User: Which surface of the HPr family phosphocarrier protein from Blautia does this nanobody cover?

Target: MTTANKTIKINDIEAAKKLVSAAVRCPFDIDIVSKGKIFIDAKSILGVLSLGIEEPLELKYEGYDENFESIVSSMLS

Starting nanobody: DVQLVESGGGLVQPGGSLRLSCAASGRTFSIYAMGWFRQAPGKEREFIGAIRLRGGFTRYALSEKGRFTISRDNSKNTLYLQMNSLRPEDTAVYYCAASTEIGGYNERFMEYWGQGTLVTVSS

Modelled complex:
């Protein structure tokens, strides 16, 4: 099983929408963790929009999806 | 509506173990996630961990990694918290909580709460 823990920044609302759209197509859970304390389901647009713009975020998941990885690579910080 | 009832709290010696239960009833088919929280005297309520009911991995607060395990019994709509190697600082009221909306797993996302069960760790 592939385990990932990546640091990302979401620069604007359009980036948030792209991330959520890619995440919902994945069959595995994808978490966004803010400040080590706040756990957001990456498949929830409302959850993701509650996060700070350009805030450093941890992206955690166990699985692989080529499209999702492509979207995430554009947000790596 | 969803109702949550915690049980299993009590007095335990340092180094001991305790298993808490949270029985869910009512519209349990609508539950998205369940989690455990605790509040020690004079402190803010803190997140312990949570699960999504349709499978997936369990989320744990970093500070509780390795000592606490969250599990559930699918047939009984019951969430468990197994606590090992207990310390006096684990003394708190422990709460079970549930959400029906996709979003997140922390306190702000939890819609339904139990009344809590007291755990006291003392020699």
């Amino acid at each position: 099983m592939t385990t990932a823990n990546k640091t990302i920044k979401i620069n604007d609302i359009e980036a948030a929408k792209k991330l959520v759209s890619a995440a919902v197509r994945c069959p595995f859970d994808i978490d966004i963790v803010s400040k080590g304390k706040i756990f957001i389901d990456a498949k929830s647009i409302l959850g993701v929009l509650s996060l700070g713009i350009e805030e450093p975020l941890e992206l955690k998941y166990e699985g692989y999806d080529e499209n999702f990885e492509s979207i995430v690579s554009s947000m790596l910080s | 509506d969803v109702q949550l009832v915690e049980s299993g709290g009590g007095l335990v010696q340092p180094g001991g173990s305790l298993r808490l239960s949270c029985a869910a009833s009512g519209r349990t088919f609508s539950i998205y996630a369940m989690g455990w929280f605790r509040q020690a005297p004079g402190k803010e309520r803190e997140f312990i961990g949570a699960i999504r009911l349709r499978g997936g991995f369990t989320r744990y607060a970093l500070s509780e990694k390795g000592r606490f395990t969250i599990s559930r019994d699918n047939s009984k709509n019951t969430l468990y918290l197994q606590m090992n190697s207990l310390r006096p600082e684990d003394t708190a009221v422990y709460y079970c909580a549930a959400s029906t909306e996709i979003g997140g797993y922390n306190e702000r996302f939890m819609e339904y709460w139990g009344q809590g069960t007291l755990v006291t760790v003392s020699s």

Advisor: It covers the target's strand from K37 to D41, the acidic pair D29 and D31, loop residues K43 and S44, and part of a helix around S50. The binder's CDR3 lies along the strand, while its CDR2 faces the acidic pair. Numbering is sequential along each chain, without an antibody scheme. All structures and binding outcomes here are computed, and none has been measured.

User: The starting nanobody is our working design for the first round. Is predicted binding lost with N106I and R108E?

Advisor: Yes, it declines sharply. Binder N106 hydrogen-bonds to the backbone of target K37 and F39 and rests against I38, while binder R108 hydrogen-bonds to target S50. The variant cannot be placed reliably on the target. Isoleucine has no polar side chain and glutamate reverses a charge, so either CDR3 substitution could be responsible.

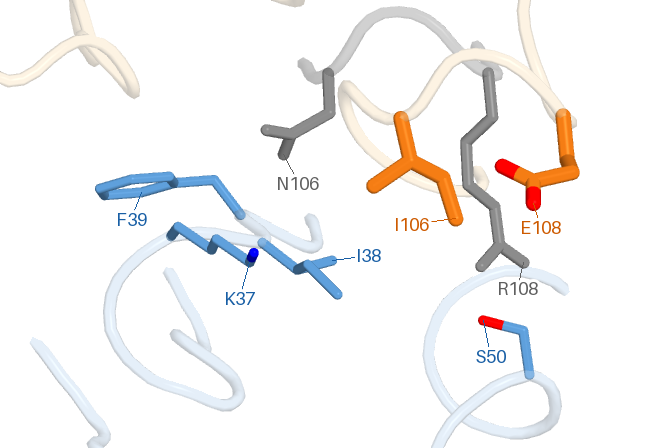
N106I and R108E near target K37, I38, F39 and S50, with old side chains gray, new ones orange and target residues blue. Here and below, any dashes link polar atoms that lie close in one sampled model; the text counts only contacts that most of the models share.

User: Can G103S be regarded as beneficial for engaging the target?

Advisor: No, it is predicted to be detrimental. G103 in CDR3 pairs its backbone with that of target D41. The serine variant has no dependable pose, so it is only an inference that this spot prefers glycine's small size or flexibility.

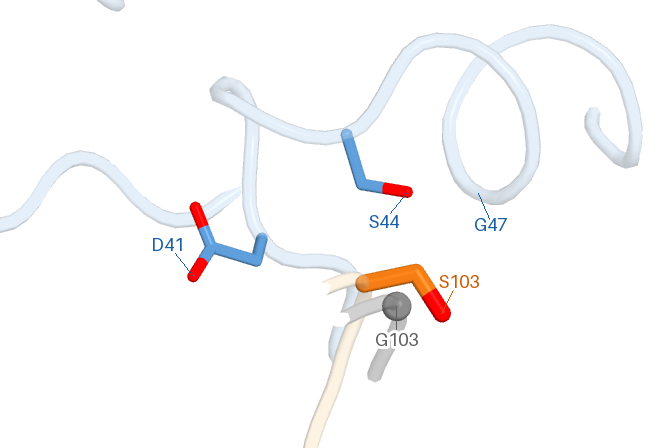
G103S laid onto the earlier design's pose, beside target D41, S44 and G47.

User: What consequence does N106W have?

Advisor: Predicted binding becomes much weaker, and the binder's position is uncertain. Tryptophan is probably a poor substitute for the compact amide that bonds to the target backbone at K37 and F39.

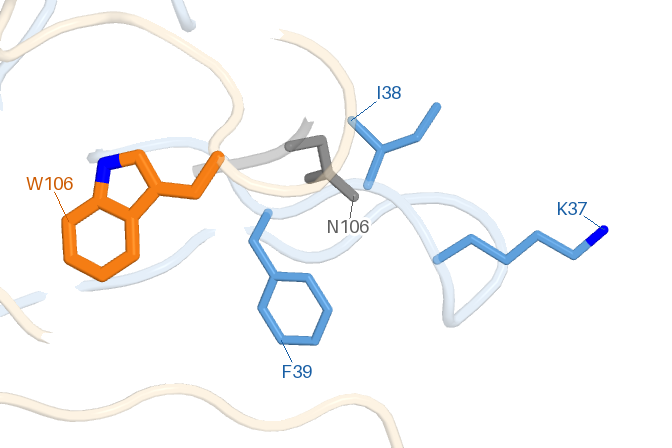
N106W overlaid on the earlier pose, with target K37, I38 and F39.

User: If the binder carried R52S and F109W, would its modelled binding get stronger?

Advisor: No, it is expected to weaken greatly. R52 in CDR2 forms a salt bridge with target D29, and F109 in CDR3 sits against target I40. No reliable complex emerges for the variant. Losing the charge, enlarging the ring or both could account for that.

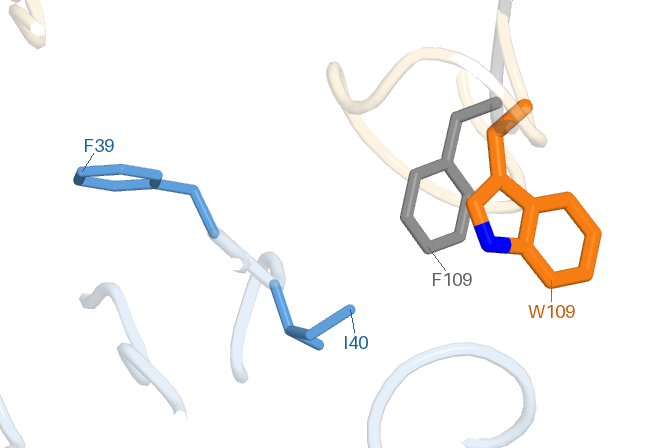
F109W placed on the earlier pose, next to target F39 and I40.

User: Gain, loss or no change from R52K with E111D?

Advisor: A large predicted gain. Binder K52 keeps the salt bridge to target D29 and also pairs with D41, although it stays near the target's positive K43, as arginine does. Position 111 in CDR3 has no steady target contact with either residue. The slimmer lysine plausibly fits better between the aspartates, but neither substitution is tested alone. Both enter the working design.

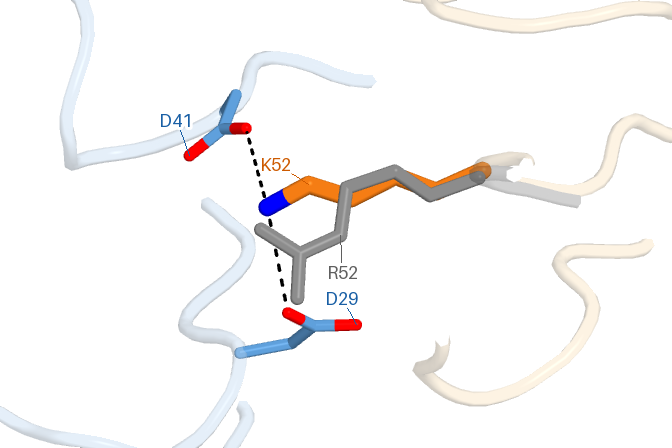
R52K with target D29 and D41.

User: Would the I102V variant be expected to bind more weakly than this working design, or more strongly?

Advisor: More weakly, the prediction says. I102 in CDR3 lies against target D41, K43 and S44. The shorter valine loses touch with K43. Its backbone gains a hydrogen bond to target S44, as does that of binder G56 to target D29, but these apparently fail to make up for the packing.

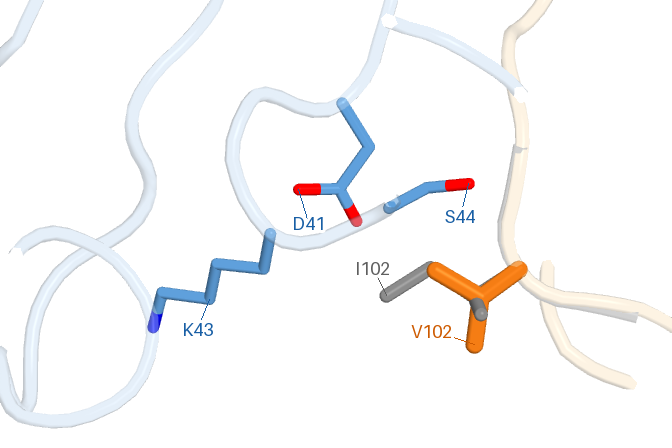
I102V beside target D41, K43 and S44.

User: Is predicted binding lost with G103H?

Advisor: Yes, it declines. Histidine keeps the backbone pairing with target D41, adds a hydrogen bond to S44 and reaches L46. Binder F57 also gains a backbone hydrogen bond to target D29. However, binder Y32 in CDR1 loses its hydrogen bond to target D41, and binder I102 comes off target S44. The added side chain seems to cost its neighbours more than it contributes.

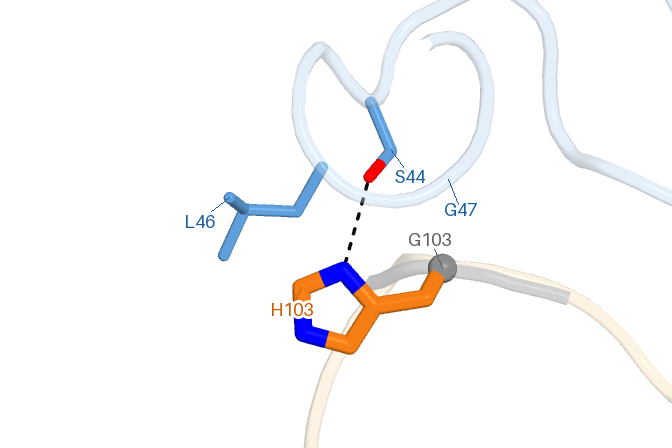
G103H with target S44, L46 and G47.

User: Can G56N with I102P be regarded as beneficial?

Advisor: No, the pair is computed to be strongly detrimental. G56 in CDR2 only grazes target D29, and asparagine makes no lasting contact there. Proline at binder position 102 has a backbone hydrogen bond to target S44 but gives up the packing against D41, K43 and S44. Given the valine result, that loss is the likelier cause, though this round cannot separate the two.

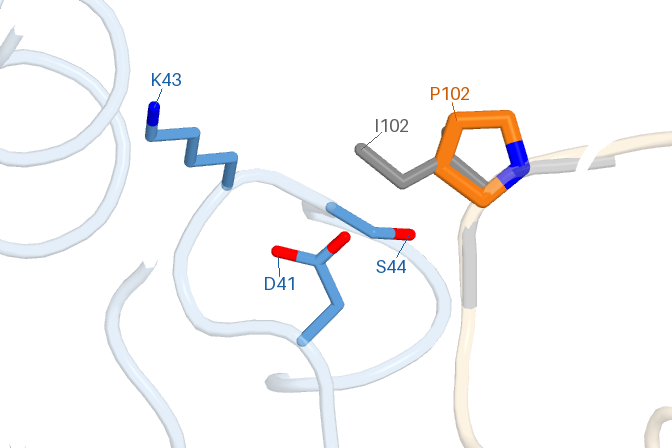
I102P near target D41, K43 and S44.

User: What does Y105N do to binding?

Advisor: It becomes far weaker in the prediction. Y105 in CDR3 pairs backbone to backbone with target F39 and lays its ring against F39 and D41. Asparagine yields no trustworthy pose, which suggests that the ring helps seat the loop on the strand.

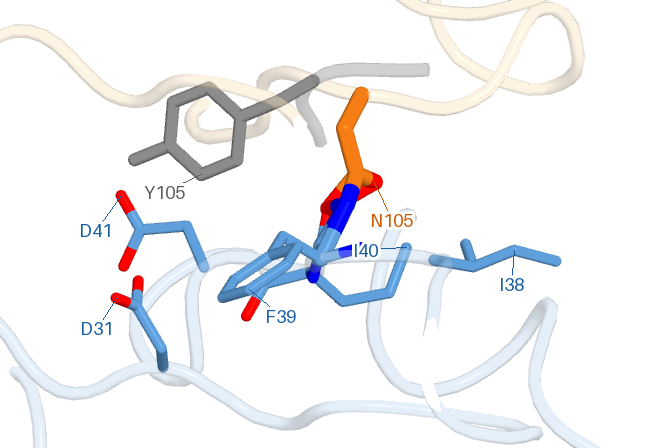
Y105N with target D31 and I38 through D41.

User: If the binder carried R54S, would predicted binding get stronger?

Advisor: Yes, it would, and R54S joins the working design. Neither arginine nor serine at this CDR2 position holds a steady contact with the target, so direct contacts do not explain the gain. Binder F57 acquires a backbone hydrogen bond to target D29, perhaps because the loop settles differently.

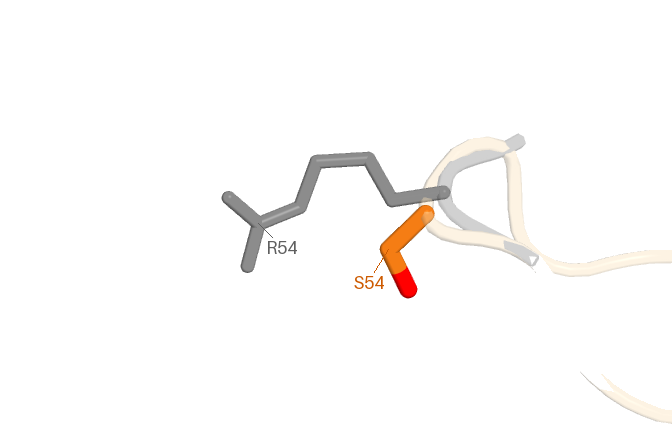
R54S, with no target residue close enough to be drawn.

User: Gain, loss or no change from Y105T?

Advisor: A large predicted loss, with no reliable placement of the binder. Like asparagine, threonine is small and polar, and it presumably cannot replace the broad aromatic surface that meets target F39 and D41.

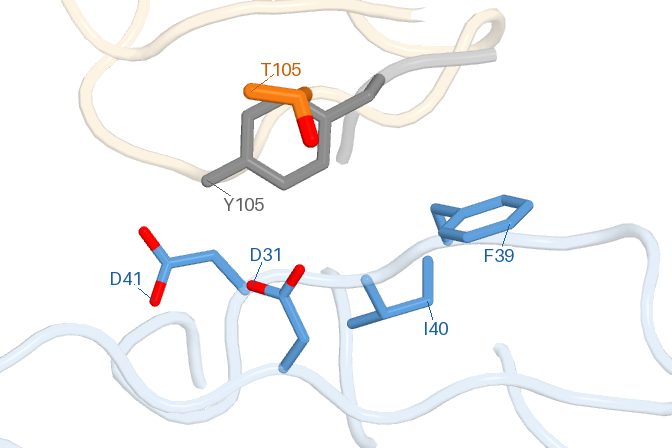
Y105T laid onto the earlier pose, with target D31, F39, I40 and D41.

User: Would a variant with G103H and F109M come out weaker or stronger?

Advisor: Much weaker, by the prediction. Histidine again keeps its backbone pairing and reaches target S44 and L46, while methionine preserves the contact with target I40. Binder R59 gains packing against target D31, but target D41 loses its hydrogen bond from binder Y32 and its salt bridge with binder K52. Both histidine variants thus disturb D41, a plausible cause. Methionine's share is unresolved.

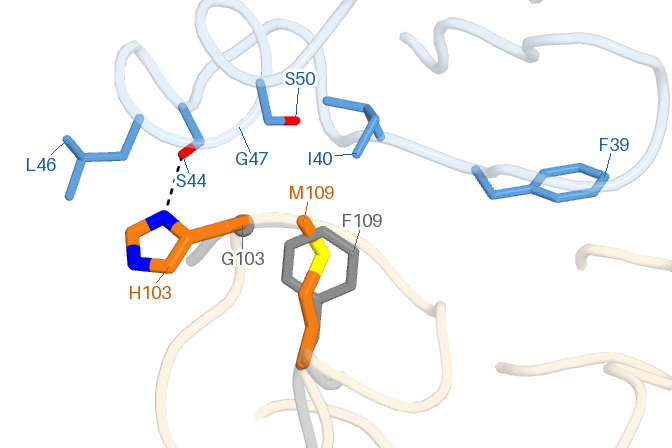
G103H and F109M among target F39, I40, S44, L46, G47 and S50.

User: Is modelled binding lost with N106I alone?

Advisor: Yes, it falls steeply. Isoleucine still touches target I38, but the hydrogen bonds to the K37 and F39 backbone disappear, as does the one from binder F57 to target D29. New packing, including binder L62 against target G36, does not compensate. The strand's backbone appears to need a polar partner here.

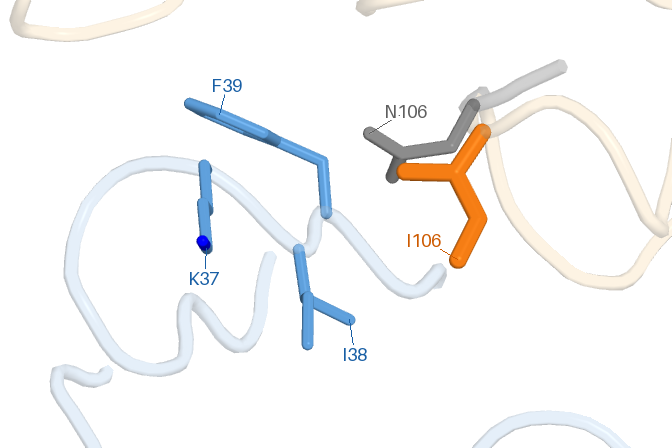
N106I beside target K37, I38 and F39.

User: Can F57P with N106S be considered beneficial?

Advisor: No, it is predicted to be very harmful. F57 in CDR2 covers target D29 and D31 and bonds to D29 through its backbone, whereas proline merely brushes D29. Serine at binder position 106 is polar but apparently too short to keep asparagine's hydrogen bonds, and it only skims target I38 and F39. Binder Y105 also loses its packing against target D41, and binder R108 its bond to target S50. Either substitution could contribute.

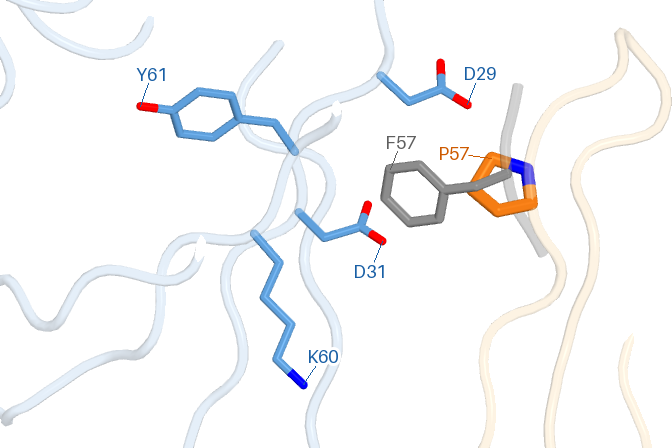
F57P with target D29, D31, K60 and Y61.

User: What consequence does G55S have?

Advisor: Predicted binding becomes stronger. Glycine at this CDR2 position hardly reaches target D29, while serine hydrogen-bonds to it. A small hydroxyl suits a carboxylate, and that seems to outweigh the losses nearby: binder K52 stops packing against target D29, and binder F57 gives up its backbone bond to D29 and its contact with target D31. The working design takes on G55S.

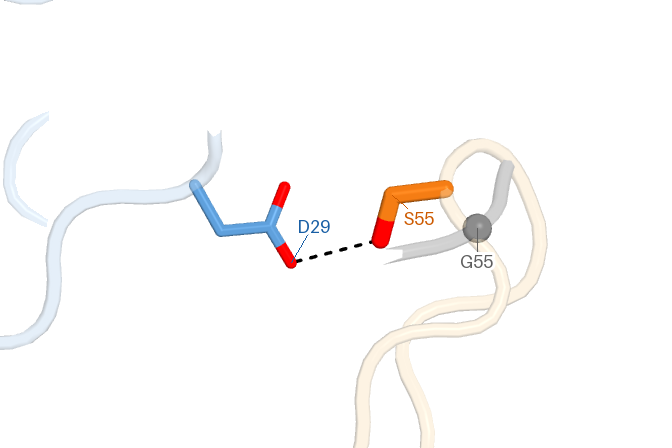
G55S next to target D29.

User: If that position carried histidine instead, as S55H, would computed binding get stronger?

Advisor: No, it would weaken. Histidine makes only glancing contact with target P27 and D29, and the hydrogen bond is gone. Binder K52 regains its packing against target D29 without rescuing the result, which supports the value of serine's bond.

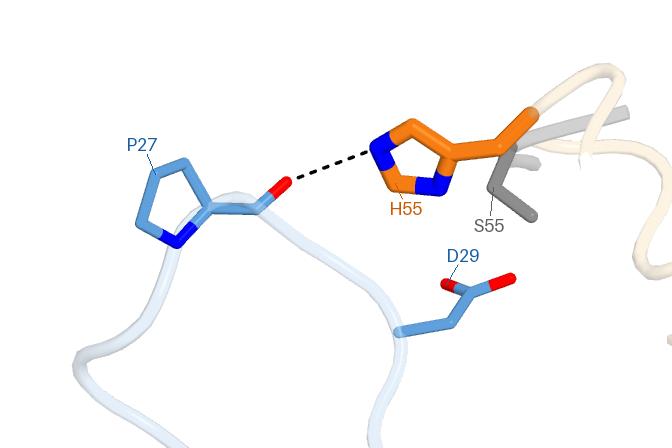
S55H near target P27 and D29.

User: Gain, loss or no change from I102F with N106M?

Advisor: A large computed loss. Phenylalanine touches target S44 and bonds to it through the backbone, but abandons D41 and K43. Methionine lies against target K37 and I38 without asparagine's hydrogen bonds. Both changes echo earlier losses at these positions, though their separate costs are unknown.

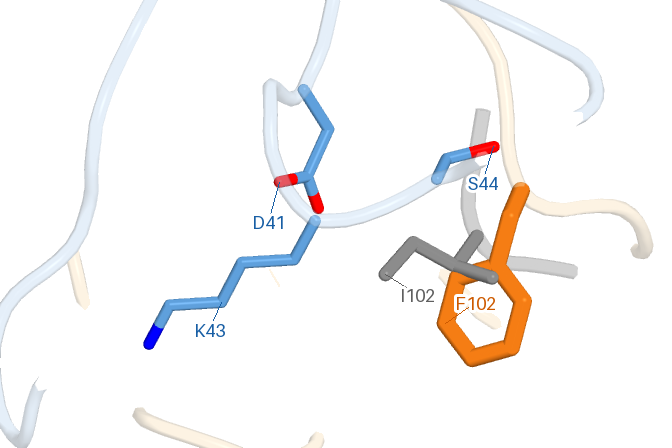
I102F with target D41, K43 and S44.

User: Which design ranks highest overall?

Advisor: The one carrying R52K, R54S, G55S and E111D. It is predicted to bind far better than the start, and its interface is modelled with confidence.

Its sequence: DVQLVESGGGLVQPGGSLRLSCAASGRTFSIYAMGWFRQAPGKEREFIGAIKLSSGFTRYALSEKGRFTISRDNSKNTLYLQMNSLRPEDTAVYYCAASTEIGGYNERFMDYWGQGTLVTVSS

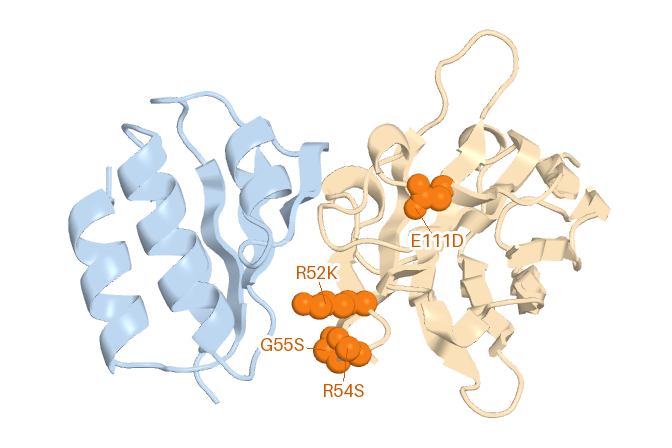
The whole final complex, with the target pale blue, the binder pale orange and side chains that differ from the start as orange spheres.

User: So what does this target want from a binder?

Advisor: Along the target's strand, the predictions favor a CDR3 with isoleucine at 102 to span target D41, K43 and S44, glycine at 103, an aromatic tyrosine at 105 against target F39 and D41, and asparagine at 106 to bond to the target backbone. Binder F57, R108 and F109 also contact the target, but they change only alongside other substitutions, so their requirements are less certain.

At the aspartates, the predictions favor positive charges and small hydrogen-bond donors. Binder K52 bridges target D29 and D41, binder S55 bonds to target D29, and the unvaried binder R59 pairs with target D29 and D31. Serine is also preferred over arginine at binder position 54, just off the interface.

The predictions argue against adding a side chain at binder position 103, replacing the ring at 105 with a small polar group, giving up the amide at 106, reshaping 102 or putting histidine at 55. New contacts that come at the expense of the bonds to target D41 appear to be a poor trade.